Tuning a minibinder against a Cronobacter protein

The target is a DUF1120 domain-containing protein from Cronobacter, possibly a single domain of it: MEKTMFNKIVLAGVVMTALAGAAHAADSVELKVKGTLVNGACDISLDKNEINVGTIPVKNLTYSESENAYWTQHYDATLSLTCGTAMPVAFMTTDNNPDSRISVNSAVGVFGLGKTEAGDKIGVYTVFANKKPASVNGEEASVLYSTNSGSTWNSGTTGLTASPNDYYTVAKKGASTPEPLTTATIPLDVQVAFSKAMADKISDSQAFSGSTTFTLRYI

The starting binder has 64 residues: QKDDFDFPELTKQKKKLQKEYKKLMKKLKKYKKNGASRDTIKRVEFQIMEIGRELWPIERELKQ

Folding the sequences together gives this model.
């Protein structure tokens, strides 16, 4: 190995520090760069790439008076995280059709189903964790959420949201902090909704397609 | 749990959940207006969505 490459390892000792102006005007100030380089990567995957709800007559949906919307049955998917060495990781979601989201009576519809050819928003779907237990390293786990990019974590029933600061991770059952993982499985519950207004407009049929990207975040 | 013969109990349960749904919706509107933290808003939103998901099987059984 070249001696210059050996110096890369020492970089991990640098600490981000800035001198505050409260003391006195300083002739110099330090910027530290700090981080951790790991030799293990993590993978994120789903047990299925598509939930095809098929052709659904509106009359077969369940109308929710409180939401003024029609709902499908529940659908399942399982998210898996695997790491080469145990490390705390999170994921975030992206709605690939963000402009197509509608409000279903102010309930959080978190992912859009796209638009009709005329530009009308078709509907939304929800993705929930913690409806069934997750697992981490072969033990029972739950999903935690953060609204501040992993700085603090909250527990409870967790709907996934496509906000750039919304992170999700696993913890051992009853714990409130991320668990370093080599394996995790996260059961997801999906349900689709259409506004009554959209359902009333359909004269023939309306195809729809929503898309969510799950992205690893190292924490 | 009883099936169709328990319509009064399912209807009573539905009305109770719908009342709580409306209460939480008002609470959410107040929190958004008052600038509550995003964590506080998200917790109320999850409560609302959870009641909606509890209502779904009841509304399906009653066949609105």
């Amino acid at each position: 190995m070249e001696k210059t490459m050996f110096n890369k390892i020492v970089l991990a000792g640098v600490v981000m520090t800035a001198l505050a102006g409260a003391a006195h005007a300083a002739d110099s100030v330090e910027l530290k760069v700090k981080g951790t380089l790991v030799n293990g990567a993590c993978d994120i995957s789903l047990d299925k790439n598509e939930i095809n709800v098929g052709t659904i007559p509106v009359k077969n949906l369940t109308y929710s008076e409180s939401e003024n919307a029609y709902w499908t049955q529940h659908y399942d998917a399982t998210l898996s995280l695997t790491c080469g060495t145990a490390m705390p990781v999170a994921f975030m979601t992206t709605d690939n059709n963000p402009d197509s989201r509608i409000s279903v009576n102010s309930a959080v519809g978190v992912f859009g189903l796209g638009k009709t050819e005329a530009g009308d928003k078709i509907g939304v779907y929800t993705v929930f964790a913690n409806k069934k237990p997750a697992s981490v390293n072969g033990e029972e786990a739950s999903v935690l959420y953060s609204t501040n990019s992993g700085s603090t974590w909250n527990s409870g029933t967790t709907g996934l949201t496509a906000s750039p600061n919304d992170y999700y991770t696993v913890a051992k059952k009853g714990a409130s902090t991320p668990e370093p993982l080599t394996t995790a499985t996260i059961p997801l519950d999906v349900q689709v909704a259409f506004s009554k207004a959209m359902a009333d407009k359909i004269s023939d049929s309306q195809a729809f397609s929503g898309s969510t990207t799950f992205t690893l975040r190292y924490i | 749990q009883k099936d169709d013969f328990d319509f009064p109990e399912l209807t009573k349960q539905k009305k109770k959940l719908q009342k709580e749904y409306k209460k939480l919706m008002k609470k959410l509107k107040k929190y958004k207006k008052n600038g509550a933290s995003r964590d506080t808003i998200k917790r109320v939103e999850f409560q609302i969505m959870e009641i909606g998901r509890e209502l779904w099987p009841i509304e399906r059984e009653l066949k609105q």

The site spans the target's aromatic W71, F128 and Y145, nearby loops, and charged K131, D166 and D189. The binder meets it mainly through its second helix. Structures and binding outcomes here are all computed, reflecting a model's judgement of the interface rather than measurement. Mutations are always in the binder, and each mutant is built on and compared with the baseline, the best design so far.

Problem: M49 rests against target V108, T126 and F128. What does M to E at position 49 do?

Solution: Predicted binding is reduced, and the model cannot place the binder reliably. Burying a charge against this largely nonpolar patch is probably costly.

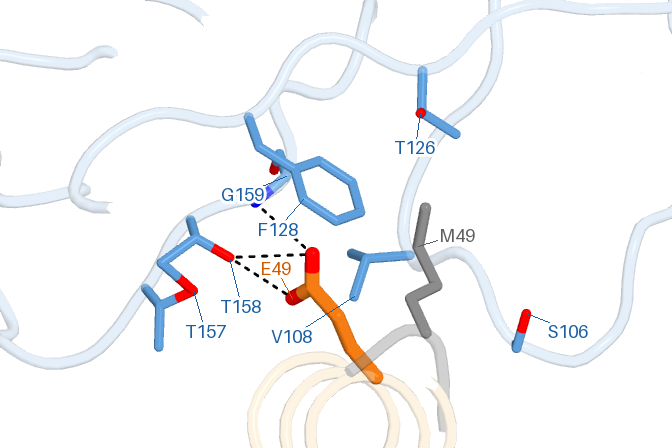
M to E at position 49 near target V108 and F128, with the old side chain gray, the new orange and target residues blue. In every panel, a dashed line is a polar contact in that particular model; the description keeps to bonds found in a majority of the models.

Problem: F46 lies against target Y145 and T157 to G159, while R43 and E59 only graze the target. What follows from R to G at position 43, F to G at 46 and E to M at 59?

Solution: The mutant has reduced predicted binding and no dependable placement. Glycine removes the packing at 46 and may loosen the helix, though no mutation is isolated.

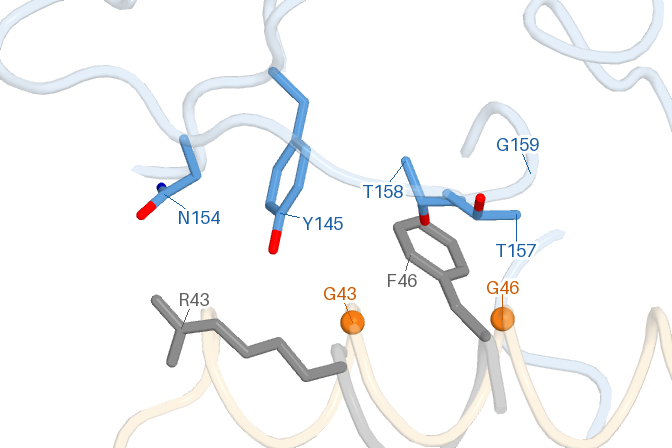
Glycines at 43 and 46 near target Y145 and T157 to G159.

Problem: R38 forms a salt bridge with target D166, W56 contacts target T62 and W71 to H74, and E59 is marginal. How about R to N at position 38, W to Y at 56 and E to Q at 59?

Solution: Predicted binding is reduced, leaving the arrangement uncertain. Losing the charge pair may contribute.

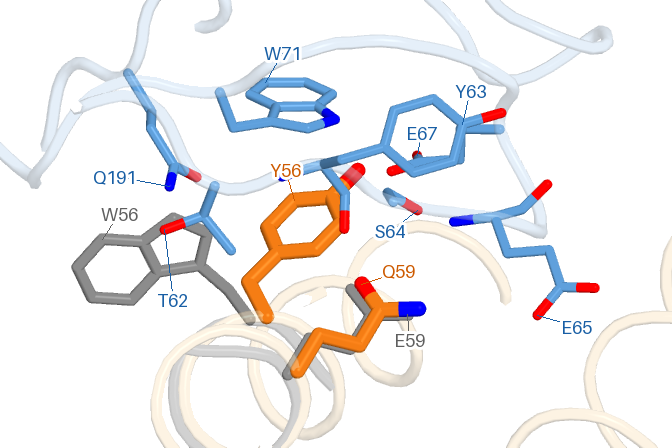
Y56 and Q59, overlaid on the baseline pose, near target T62 and W71.

Problem: G52 has no steady partner. What comes of G to V at position 52?

Solution: Predicted binding is greatly improved, making this the baseline. V52 nestles against target E67 and W71, binder M49 also reaches W71, and binder K14 pairs with target E65. Valine probably fills a gap beside the tryptophan ring.

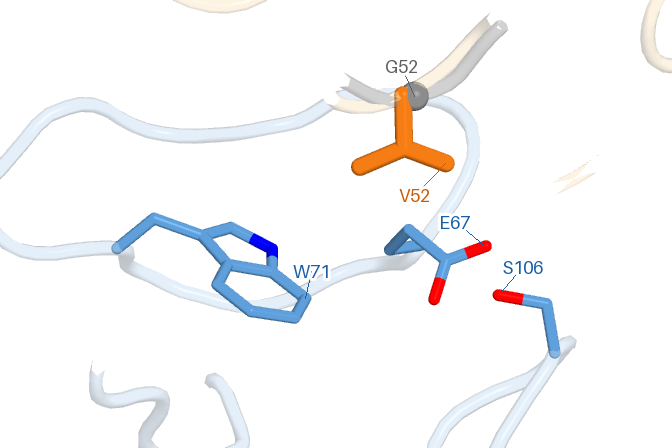
G to V at position 52 near target E67 and W71.

Problem: K42 touches target Y145, hydrogen-bonds to T161 and pairs with D166, while R43 and E59 remain peripheral. What about K to V at position 42, R to F at 43 and E to L at 59?

Solution: Predicted binding is sharply reduced, with no trustworthy structure for the complex. Short, uncharged valine cannot make lysine's bonds, a plausible but unisolated cause.

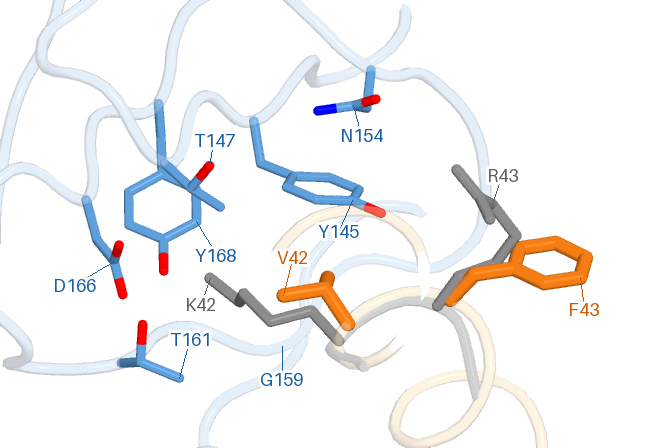
V42 and F43, overlaid on the baseline pose, near target Y145 and D166.

Problem: K33, in the first helix, has no lasting target contact. What does K to A at position 33 do?

Solution: Predicted binding is essentially unchanged. Alanine also sits outside the interface, and the baseline stays.

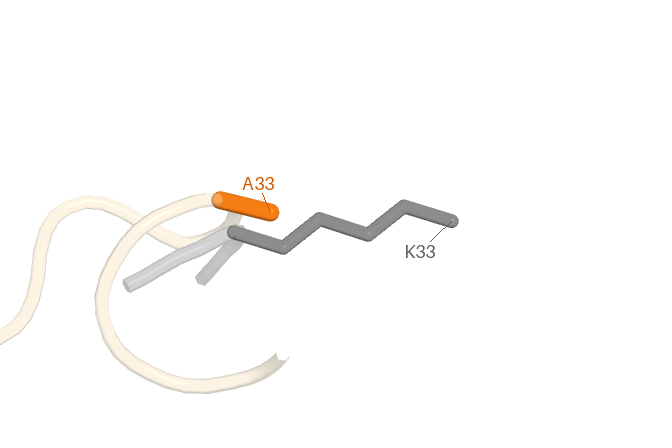
K to A at position 33, with no target residue nearby.

Problem: K14 pairs with target E65, M25 touches target N105, R43 skims target Y145, and F46 lies against it. What results from K to R at position 14, M to L at 25, R to F at 43 and F to Y at 46?

Solution: Predicted binding is greatly reduced. R14 keeps the salt bridge and Y46 hydrogen-bonds to the target G159 backbone, but L25 makes little contact, binder M49 leaves target W71, and binder Q18 loses its bond to target E65. These losses may outweigh the gain.

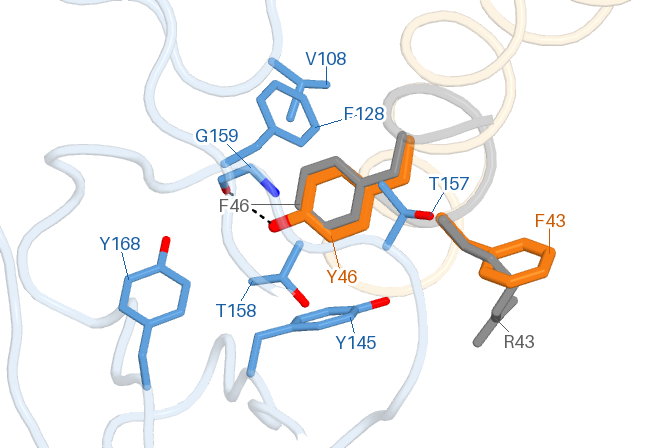
F43 and Y46 near target Y145 and G159.

Problem: E45 touches target V108, F46 target Y145, and R60 target T62. What happens with E to D at position 45, F to Y at 46 and R to I at 60?

Solution: Predicted binding is strongly reduced, and the binder's position becomes unclear. Tyrosine at 46 again falls under suspicion, but it is never tested alone.

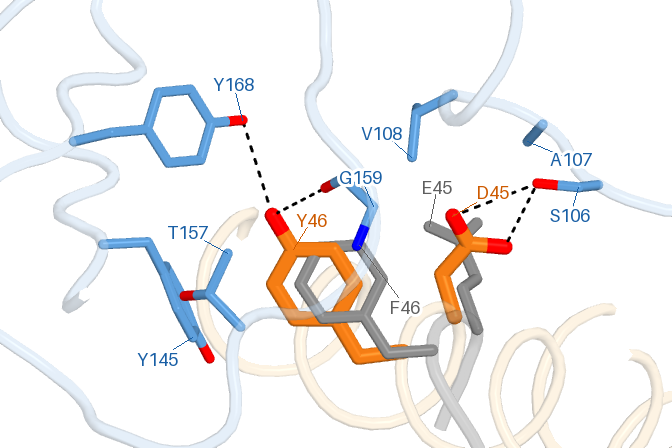
D45 and Y46 near target V108 and Y145.

Problem: R53 bonds to target H74 and D189 and touches F128, close to the like charge of K131. W56 covers target T62 and W71 to H74, and E59 contributes little. What do R to Y at position 53, W to V at 56 and E to L at 59 bring?

Solution: Predicted binding is improved, and all three carry forward. Y53 sits against target H74, F128 and K131, V56 against T62 and W71, and L59 against S64. Binder E50 gains a hydrogen bond to target T158. Relieving charge repulsion may help offset the lost salt bridges to target D189 and E65, but credit belongs to the group.

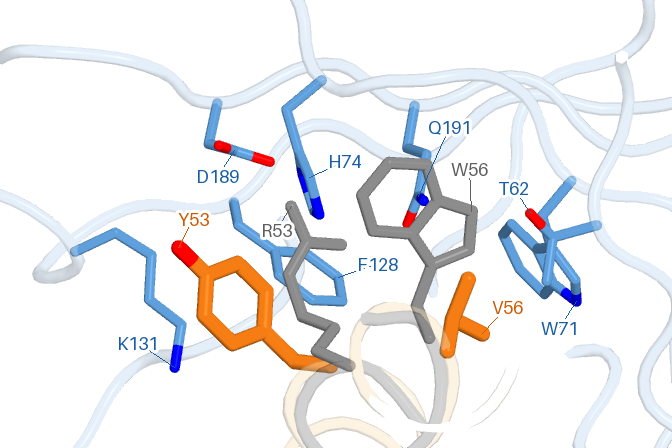
Y53 and V56 near target W71, H74, F128 and K131.

Problem: D3, in a loop, has no regular partner. What about D to T at position 3?

Solution: Predicted binding is about the same, so the baseline holds. Threonine also stays clear of the target, although a few contacts shift elsewhere.

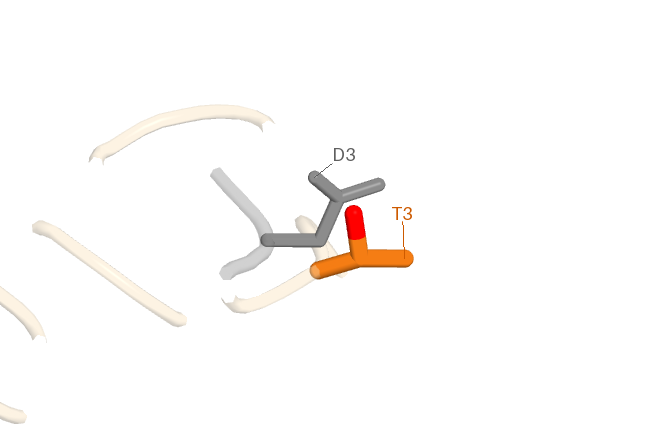
D to T at position 3, with no target residue nearby.

Problem: R38 and K42 pair with target D166, D39 hydrogen-bonds to target T147 and N154, and E50 bonds to target K131 and T158. What follows from R to Y at position 38, D to E at 39, K to R at 42 and E to S at 50?

Solution: The result is much reduced predicted binding. Y38 hydrogen-bonds to target S163 and D166, and R42 keeps its salt bridge but lacks lysine's hydrogen bonds to target T161 and Y168. E39 and S50 hardly engage. This polar network may need precise side-chain lengths.

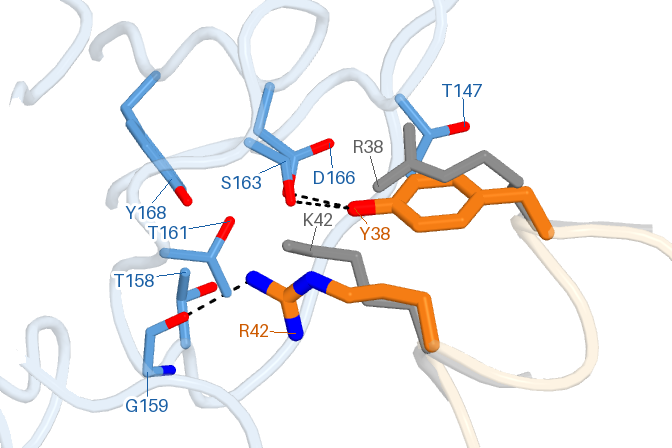
Y38 and R42 near target T147, T161 and D166.

Problem: D39 hydrogen-bonds to target T147 and N154. What does D to N at position 39 do?

Solution: Predicted binding is greatly reduced. N39 has no steady contact, and binder R38 and E50 lose hydrogen bonds to target T147 and T158. The spread of losses suggests a shift in how this particular binder sits.

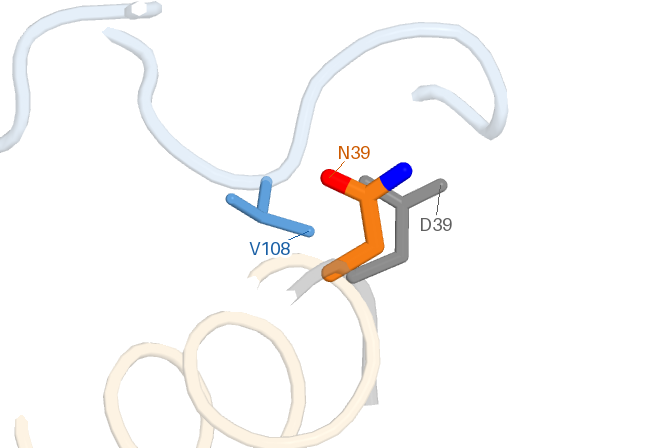
D to N at position 39, with the old binder overlaid on the new pose and target V108 drawn.

Problem: F46 touches target Y145 and G156 to G159. R43 and L55 brush the target, and P57 has no steady partner. How about R to K at position 43, F to L at 46, L to I at 55 and P to N at 57?

Solution: Predicted binding is improved, giving a new baseline. L46 still meets target Y145, T158 and G159, N57 hydrogen-bonds to target H74, and K43 and I55 remain marginal. Binder R38 and E50 lose their hydrogen bonds to target T147 and T158. Removing proline may steady the helix, though the contributions cannot be separated.

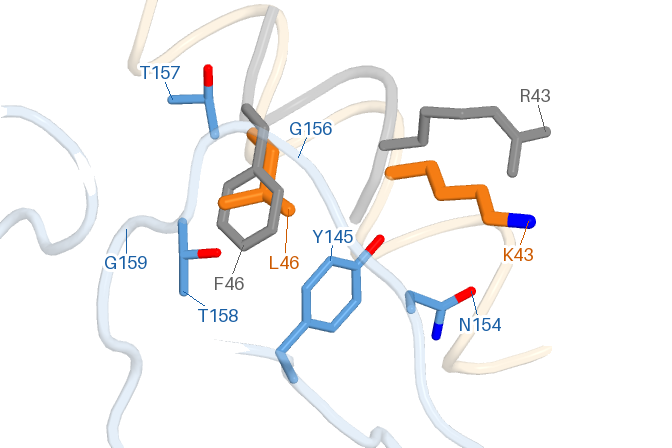
K43 and L46 near target Y145 and T158.

Problem: L28 has no steady partner, E45 grazes target V108, Y53 touches target H74, F128 and K131, and L59 meets target S64. What comes of L to F at position 28, E to D at 45, Y to W at 53 and L to N at 59?

Solution: Predicted binding is reduced. F28 and D45 reach target S106, W53 keeps the same partners, and N59 bonds to the target Y63 backbone, while binder R38 leaves target T147. These contacts offer no clear explanation.

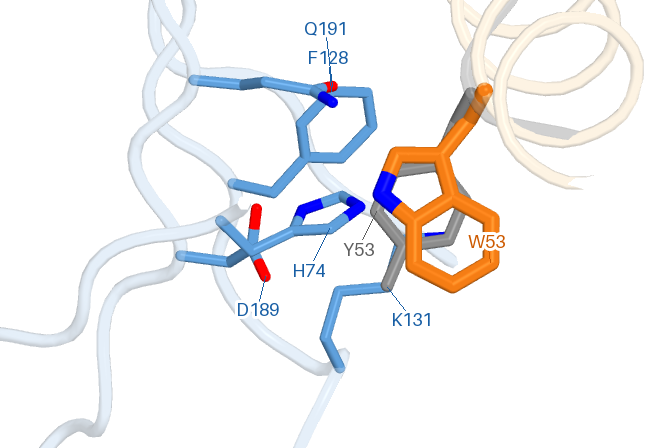
Y to W at position 53 near target H74, F128 and K131.

Problem: E50 pairs with target K131, L59 touches target S64, and K32 and E45 make little or no contact. What about K to I at position 32, E to M at 45, E to K at 50 and L to Q at 59?

Solution: Predicted binding is heavily reduced, and no convincing placement emerges. K50 may repel target K131, though the other mutations could contribute.

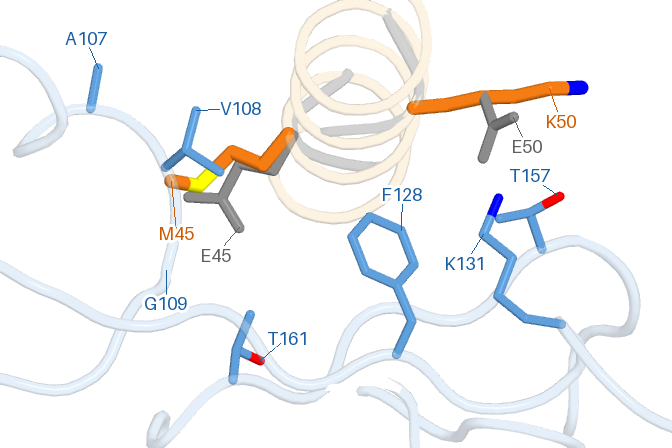
M45 and K50, overlaid on the baseline pose, near target V108 and K131.

Problem: D39 still hydrogen-bonds to target T147 and N154. What does D to N at position 39 do on this baseline?

Solution: This time predicted binding is essentially unchanged, and the baseline stays. N39 keeps both bonds. Keeping them seems to matter more than the charge, and to depend on the surrounding sequence.

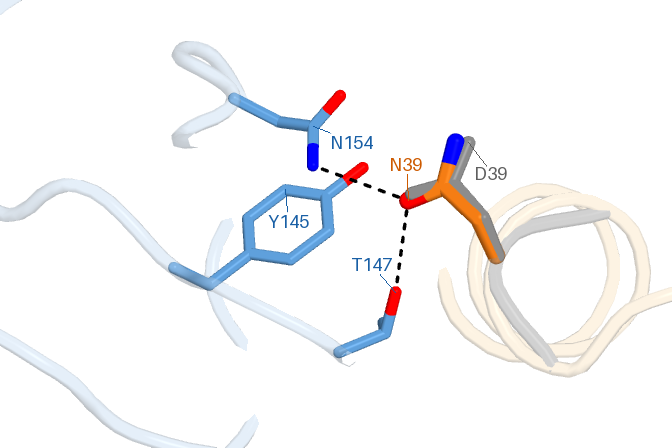
D to N at position 39 near target T147 and N154.

Problem: E50 pairs with target K131 and touches T157. What results from E to H at position 50?

Solution: Predicted binding is roughly unchanged, so the baseline is retained. H50 only skims target F128, K131 and T157, suggesting the salt bridge is dispensable here.

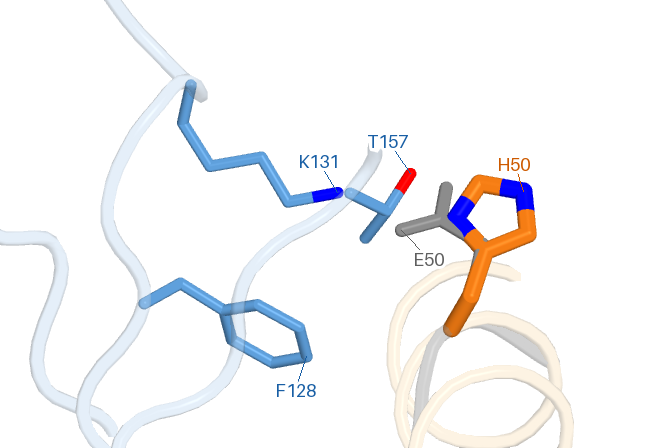
E to H at position 50 near target F128, K131 and T157.

The best design carries K43, L46, V52, Y53, I55, V56, N57 and L59. Its modelled interface is confident, and predicted binding is greatly improved over the start: QKDDFDFPELTKQKKKLQKEYKKLMKKLKKYKKNGASRDTIKKVELQIMEIVYEIVNILRELKQ

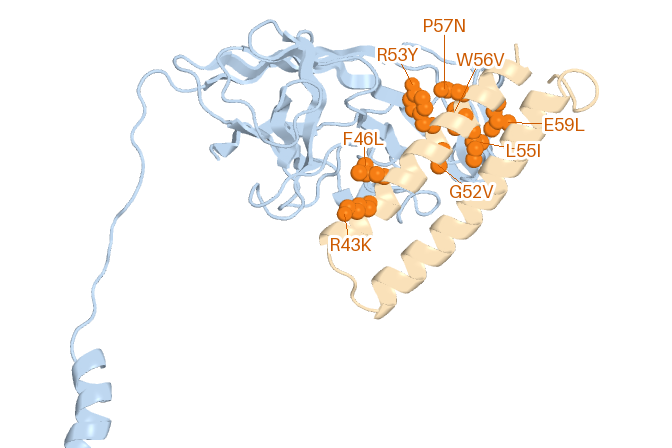
The final complex, with the target pale blue, the binder pale orange and mutated side chains as orange spheres.

The predictions favor a second helix with a nonpolar middle: M49 against target V108 and F128, and valine at 52 against target W71, the clearest single gain. Y53 beside target F128 and K131, V56 and L59 are favored as a group, as are L46 against target Y145 and N57 beside target H74, with their accompanying mutations. The polar end is best modelled with positive R38 and K42 at target D166, and a side chain at 39 that hydrogen-bonds to target T147 and N154. Positions 3, 33 and 50 accept the single substitutions tried. The predictions argue against a negative charge at 49 and, on evidence from combined mutations only, against glycine or tyrosine at 46, lysine at 50, and replacing R38 or K42.